# Antibody variants against a restriction-modification S subunit

Target, a bacterial type I restriction-modification system S subunit (possibly one domain of it): MDAFGIRVRYFRKSLKLSQDELAEKSDLHRTYIGAVERGERNISLMNIFRLADALQVTAKDLFDNPIENGENTK

Starting antibody Fv: VH: QVQLVQSGAEVKKPGASVKVSCKAFGYTFINYAIHWVRQAPGQGLEWVGWISIKYNITKYAQKFQGRVTMTRDTSISTAYMELSRLRSDDTAVYYCAREMVTTEDTYIDVWGQGTMVTVSS VL: DIQMTQSPSSVSASVGDRVTIACRASQDIENELNWYQQRPGKAPQLLIYAASTLYSGVPSRFSGSGSGTDFTLTINSLQPEDFATYYCQQDFSSTSTFGGGTKLEIK

HC and LC denote the antibody's heavy and light chains, each numbered sequentially rather than by an antibody scheme. All structures and binding effects here were computed, and none was measured.

The site centred on a basic stretch of the target containing Arg9, Lys13 and Lys16. In the starting model, LC Glu30, Glu32 and Asp91 made salt bridges to the first two, while HC Trp47, Trp50 and Lys59 lay against the third. The heavy chain also reached target Ile6, Tyr10, Leu15, Glu21 and the C-terminal tail. Each mutant was made from the best design so far, called the template.

## 1. LC S94Q

LC S94Q came out far behind the starting design in the prediction. The serine had only grazed target Lys16, Ser18 and Glu21, and the mutant could not be placed reliably. A longer side chain may have been hard to accommodate there.

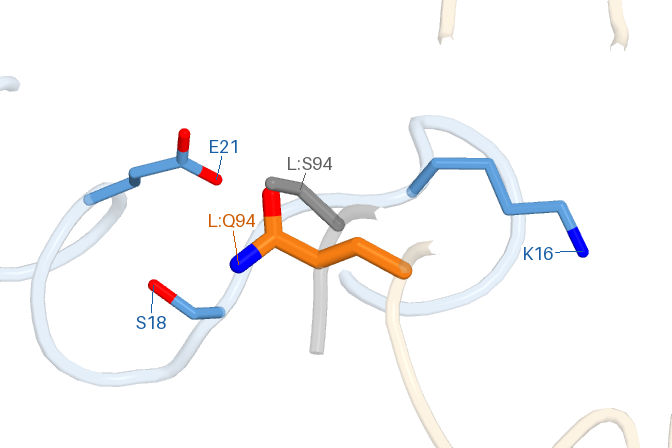
LC S94Q beside target Lys16, Ser18 and Glu21, with the old side chain gray, the new one orange and target residues blue. Dashes in these pictures mark polar contacts in a single prediction; only those that persist from model to model count as bonds in the text.

## 2. HC T106D

HC T106D was predicted to diminish binding sharply. The threonine, in CDR-H3, had rested against target Lys13, and no dependable complex emerged with aspartate. An acid beside a lysine looks attractive, but LC Glu32 and Asp91 already paired with this one, so a third may have crowded like charges together.

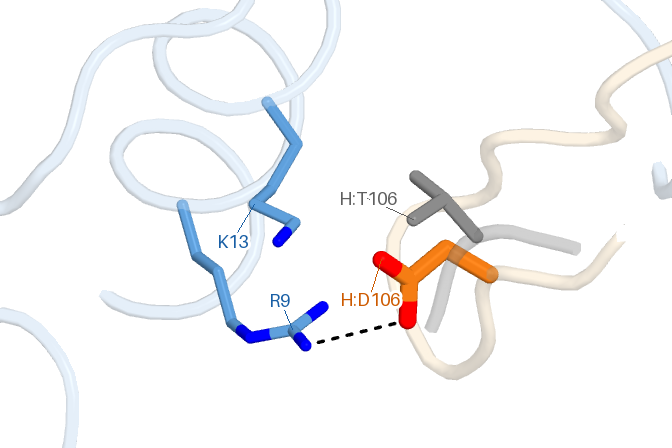
HC T106D with target Arg9 and Lys13.

## 3. HC K59W

With HC K59W, the prediction fell far behind the template. This CDR-H2 lysine had lain along target Lys16 and formed a salt bridge with target Glu21. The mutant's placement was uncertain, but a bulky, neutral tryptophan cannot supply that charge pair, which may explain the loss.

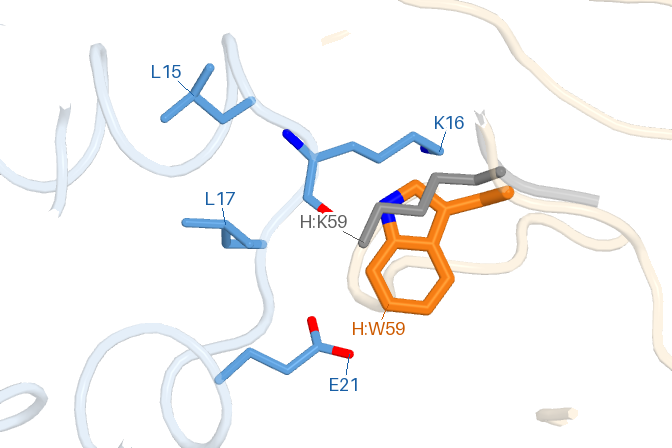
HC K59W near target Leu15, Lys16, Leu17 and Glu21.

## 4. HC T102V + LC E32K + LC F92Y

Together, HC T102V + LC E32K + LC F92Y greatly diminished predicted binding and left no trustworthy pose. HC Thr102 had touched target Asn69, LC Phe92 had brushed target Lys13 and Ser18, and LC Glu32 had paired with target Arg9 and Lys13. Reversing a charge that faced two basic residues was the likeliest culprit, although it was never tested alone.

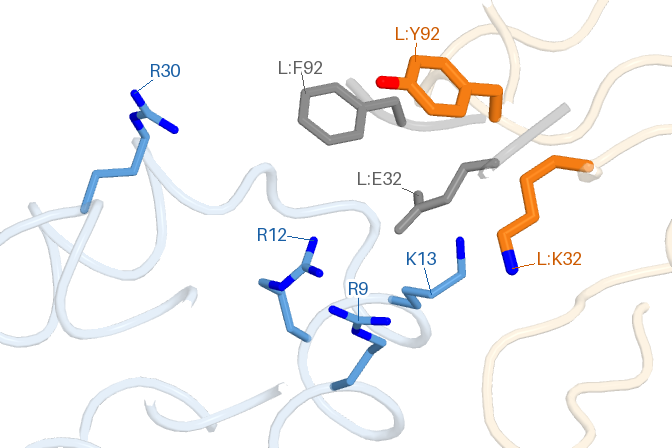
LC E32K + LC F92Y with target Arg9, Arg12, Lys13 and Arg30.

## 5. HC Y32R

HC Y32R came out level in the prediction and was not kept. The CDR-H1 tyrosine had leaned on target Gly70 and Glu71, whereas arginine formed a salt bridge with Glu71. Packing and charge pairing appeared to be an even trade at this part of the tail.

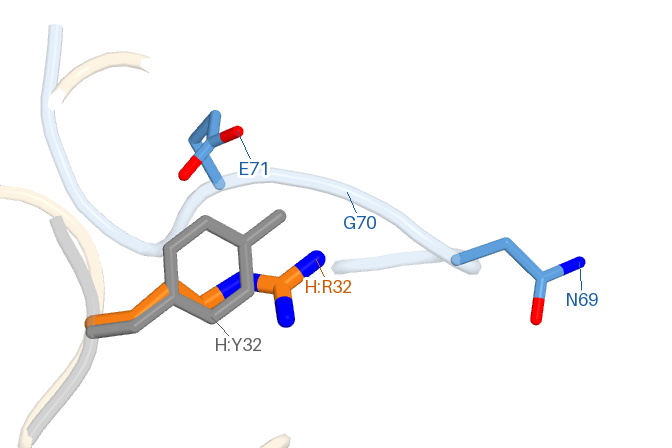
HC Y32R beside target Asn69, Gly70 and Glu71.

## 6. HC N31M + HC Y55M + HC V101Y

The prediction put HC N31M + HC Y55M + HC V101Y far behind. In the template, HC Asn31 had skimmed the target's tail, HC Tyr55 had met target Leu15, and HC Val101 had met target Tyr10. With three mutations and no reliable structure, the cause remained open.

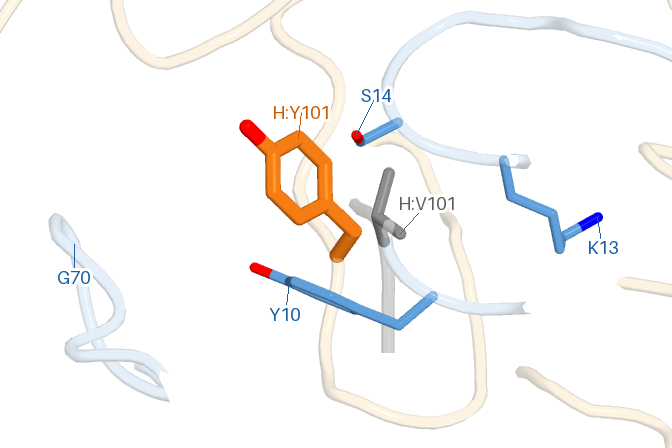
HC V101Y with target Tyr10, Lys13, Ser14 and Gly70.

## 7. HC V101L

HC V101L was predicted to boost binding and became the template. Valine had packed only against target Tyr10, while leucine also reached Lys13 and Ser14 on the next turn of the helix. One extra carbon probably let this CDR-H3 residue cover the surface more fully. The gain came despite two lost contacts, HC Tyr32 with target Gly70 and HC Thr106 with target Lys13.

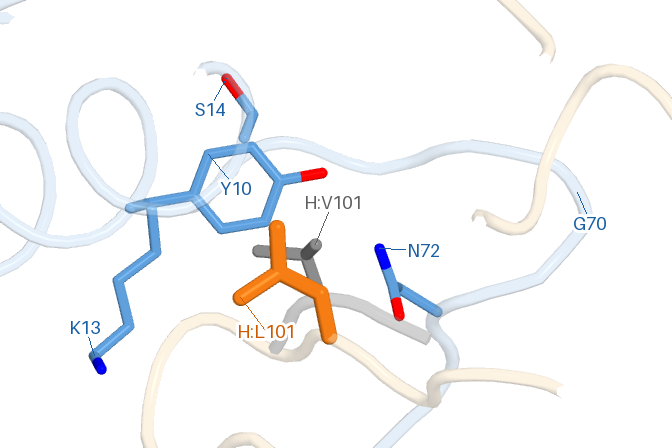
HC V101L among target Tyr10, Lys13 and Ser14.

## 8. HC T102F

Added to the new template, HC T102F came out far behind in the prediction. The threonine had made only glancing contact with target Tyr10, and the mutant had no convincing pose. Light contact need not mean spare room, and the large ring may have clashed or reshaped CDR-H3.

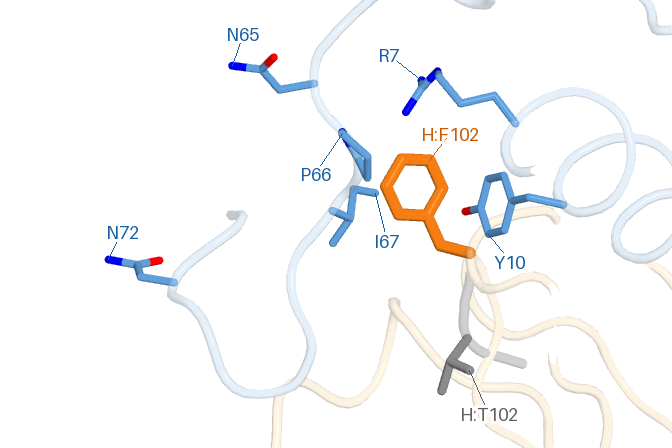
HC T102F near target Arg7, Tyr10, Pro66 and Ile67.

## 9. LC S96D

LC S96D boosted predicted binding and was carried forward with HC V101L. The CDR-L3 serine had scarcely reached target Lys16, but aspartate formed a salt bridge with it. Unlike target Lys13, this lysine had started without an acidic partner on the antibody, which may be why an acid helped here. HC Tyr32 also regained target Gly70, and the salt bridge from LC Asp91 to target Lys13, seen at the start, reappeared.

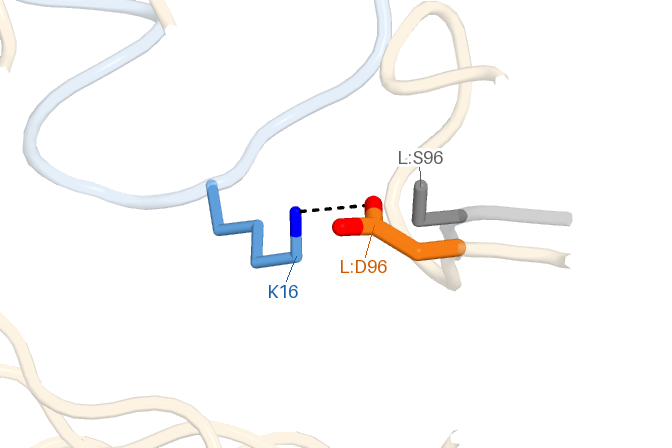
LC S96D beside target Lys16.

## 10. HC Y32H + HC T103Q + HC E104R

The mutant HC Y32H + HC T103Q + HC E104R came out ahead in the prediction, and all three mutations entered the template. HC Tyr32 had packed against target Gly70 and Glu71 and hydrogen-bonded to the latter's backbone, whereas histidine merely grazed Glu71. HC residue 103 shifted from target Ile6 and Ile67 to Pro66. HC residue 104 gave up a hydrogen bond from its backbone to target Arg9 and settled against target Met1. These exchanges did not clearly explain the gain, and no single mutation could be credited.

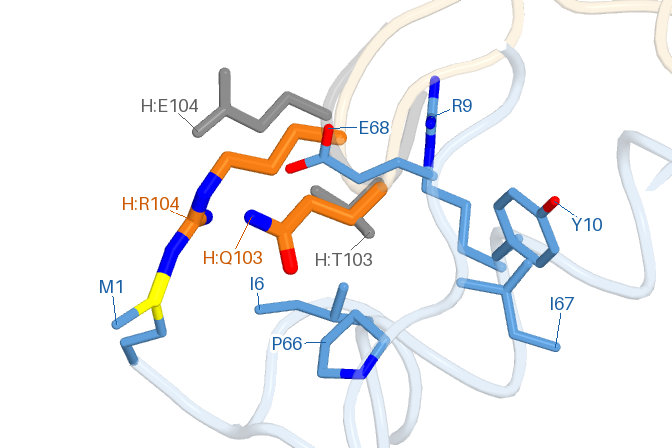
HC T103Q + HC E104R with target Met1, Ile6, Arg9, Pro66 and Ile67.

## 11. HC H32Q + HC W50D + HC Q103I

Predicted binding diminished steeply with HC H32Q + HC W50D + HC Q103I. HC residue 32 lost its faint contact with the tail, and HC Ile103 met target Ile6 and Tyr10 instead of Pro66. HC Trp50 had covered target Ser14, Leu15 and Lys16, but aspartate reached only Lys16, forming a salt bridge.

HC Ser52, Tyr55 and Ile57 gained contacts along that stretch, while HC Trp47 lost target Lys16, HC Arg104 lost target Met1, and LC Asp91 lost its salt bridge. A charge pair was perhaps a poor substitute for a broad aromatic surface, though that mutation was not isolated.

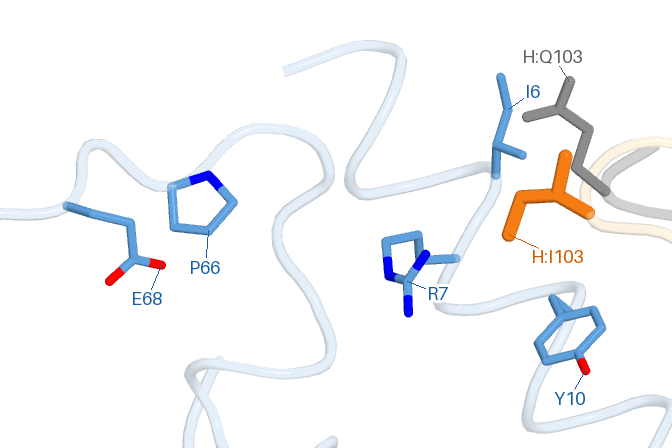
HC Q103I near target Ile6, Tyr10 and Pro66.

## 12. HC Q103L

HC Q103L left predicted binding about the same, so the template stood. Leucine kept the glutamine's contact with target Pro66 and added Ile6 and Tyr10, but HC Arg104 came away from target Met1. The added hydrophobic packing and that loss may have cancelled out.

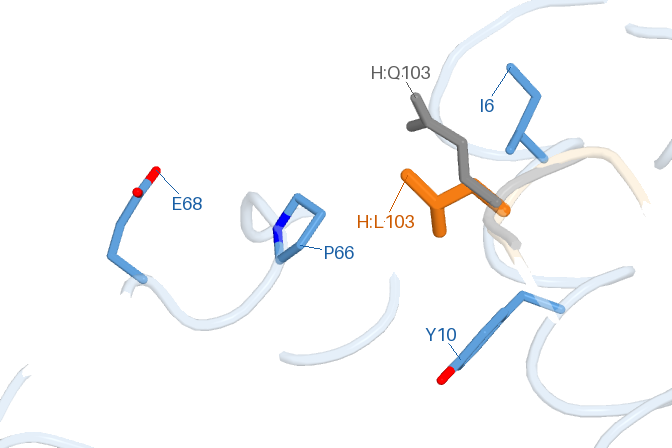
HC Q103L with target Ile6, Tyr10, Pro66 and Glu68.

## 13. LC S93D

The prediction placed LC S93D level with the template, and it was not retained. Serine and aspartate alike only brushed target Lys16 and Ser18, so the new acid found no charge partner. LC Asp91 lost its salt bridge to target Lys13 without an evident net cost.

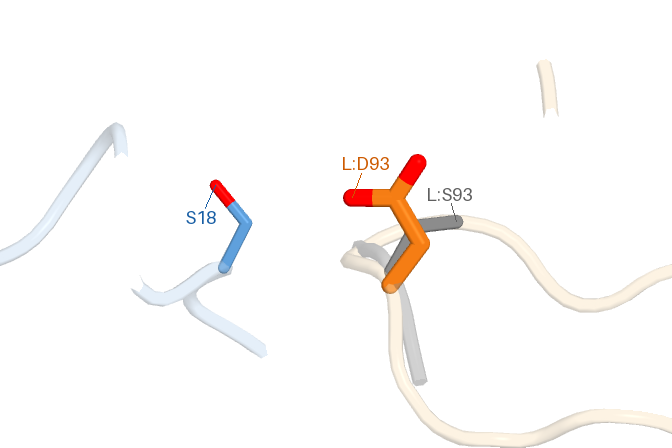
LC S93D beside target Ser18.

## 14. HC L101H + HC R104W + LC S94E

HC L101H + HC R104W + LC S94E landed far behind in the prediction. Histidine preserved the leucine's packing and added hydrogen bonds to target Ser14 and the backbone of Tyr10. HC Trp104 exchanged target Met1 for a hydrogen bond from its own backbone to target Arg9. Where serine had hardly touched, LC Glu94 hydrogen-bonded to target Ser18 but pressed against target Glu21. Repulsion between those acids, or the cost of burying a polar histidine, could have outweighed the new bonds.

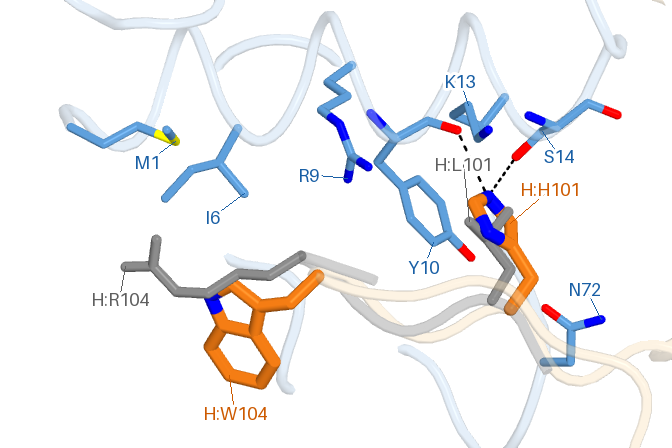
HC L101H + HC R104W among target Met1, Arg9, Tyr10, Lys13 and Ser14.

## 15. HC D105L

HC D105L was predicted to diminish binding and was dropped. Neither residue held a stable contact with the target. LC Asp91 lost its salt bridge to target Lys13, but that had also happened without penalty in mutant 13, so the contacts left this result unexplained. The aspartate may have supported the shape of CDR-H3.

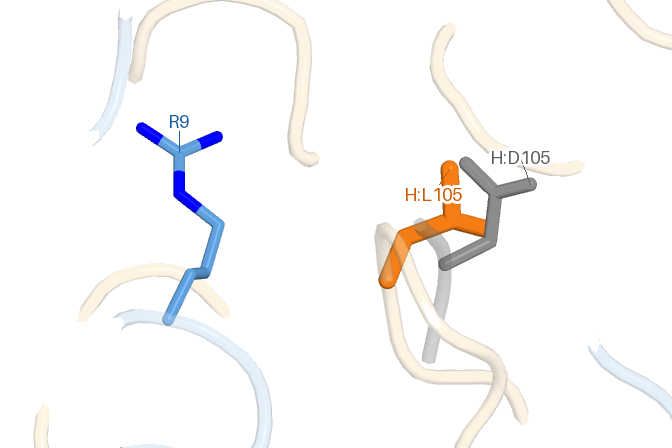
HC D105L with target Arg9.

## The resulting design

Mutant 10 was the best overall and came out far ahead of the start in the prediction, with a confidently modelled interface. It carried HC Y32H + HC V101L + HC T103Q + HC E104R + LC S96D.

Its sequence: VH: QVQLVQSGAEVKKPGASVKVSCKAFGYTFINHAIHWVRQAPGQGLEWVGWISIKYNITKYAQKFQGRVTMTRDTSISTAYMELSRLRSDDTAVYYCAREMLTQRDTYIDVWGQGTMVTVSS VL: DIQMTQSPSSVSASVGDRVTIACRASQDIENELNWYQQRPGKAPQLLIYAASTLYSGVPSRFSGSGSGTDFTLTINSLQPEDFATYYCQQDFSSTDTFGGGTKLEIK

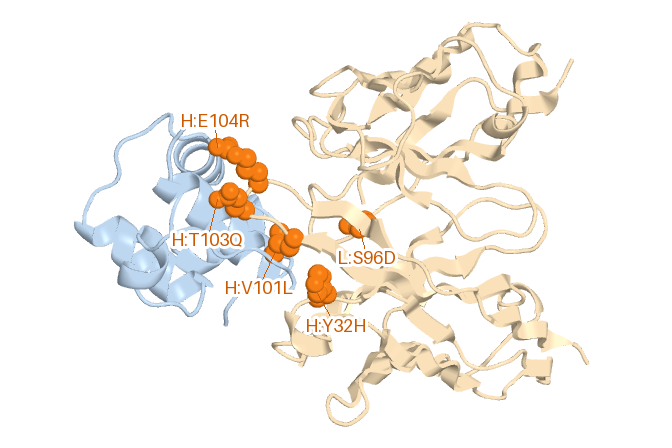
The whole final complex, with the target pale blue, the antibody pale orange and side chains that differ from the start as orange spheres.

## What this target wants from a binder

The predictions favored light-chain acids matched to the target's basic residues: LC Glu32 with Arg9 and Lys13, LC Asp91 with Lys13, LC Asp96 with Lys16 and, in the final model, LC Glu30 with Arg38. On the heavy chain, they favored a medium aliphatic residue, HC Leu101, against target Tyr10, Lys13 and Ser14, and a positive HC Lys59 opposite target Glu21. The aromatics HC Trp47, Trp50 and Tyr55 covered target Ser14 to Lys16. HC positions 32 and 103 and LC position 93 tolerated some variation.

The predictions disfavored large rings at HC 59 and 102, a longer side chain at LC 94, an acid at HC 106 and leucine in place of HC Asp105. Reversing the charge of LC Glu32 or removing HC Trp50 also looked risky, though only in combined mutants. An added acid improved predicted binding where it reached an unpaired lysine and left the surrounding packing intact.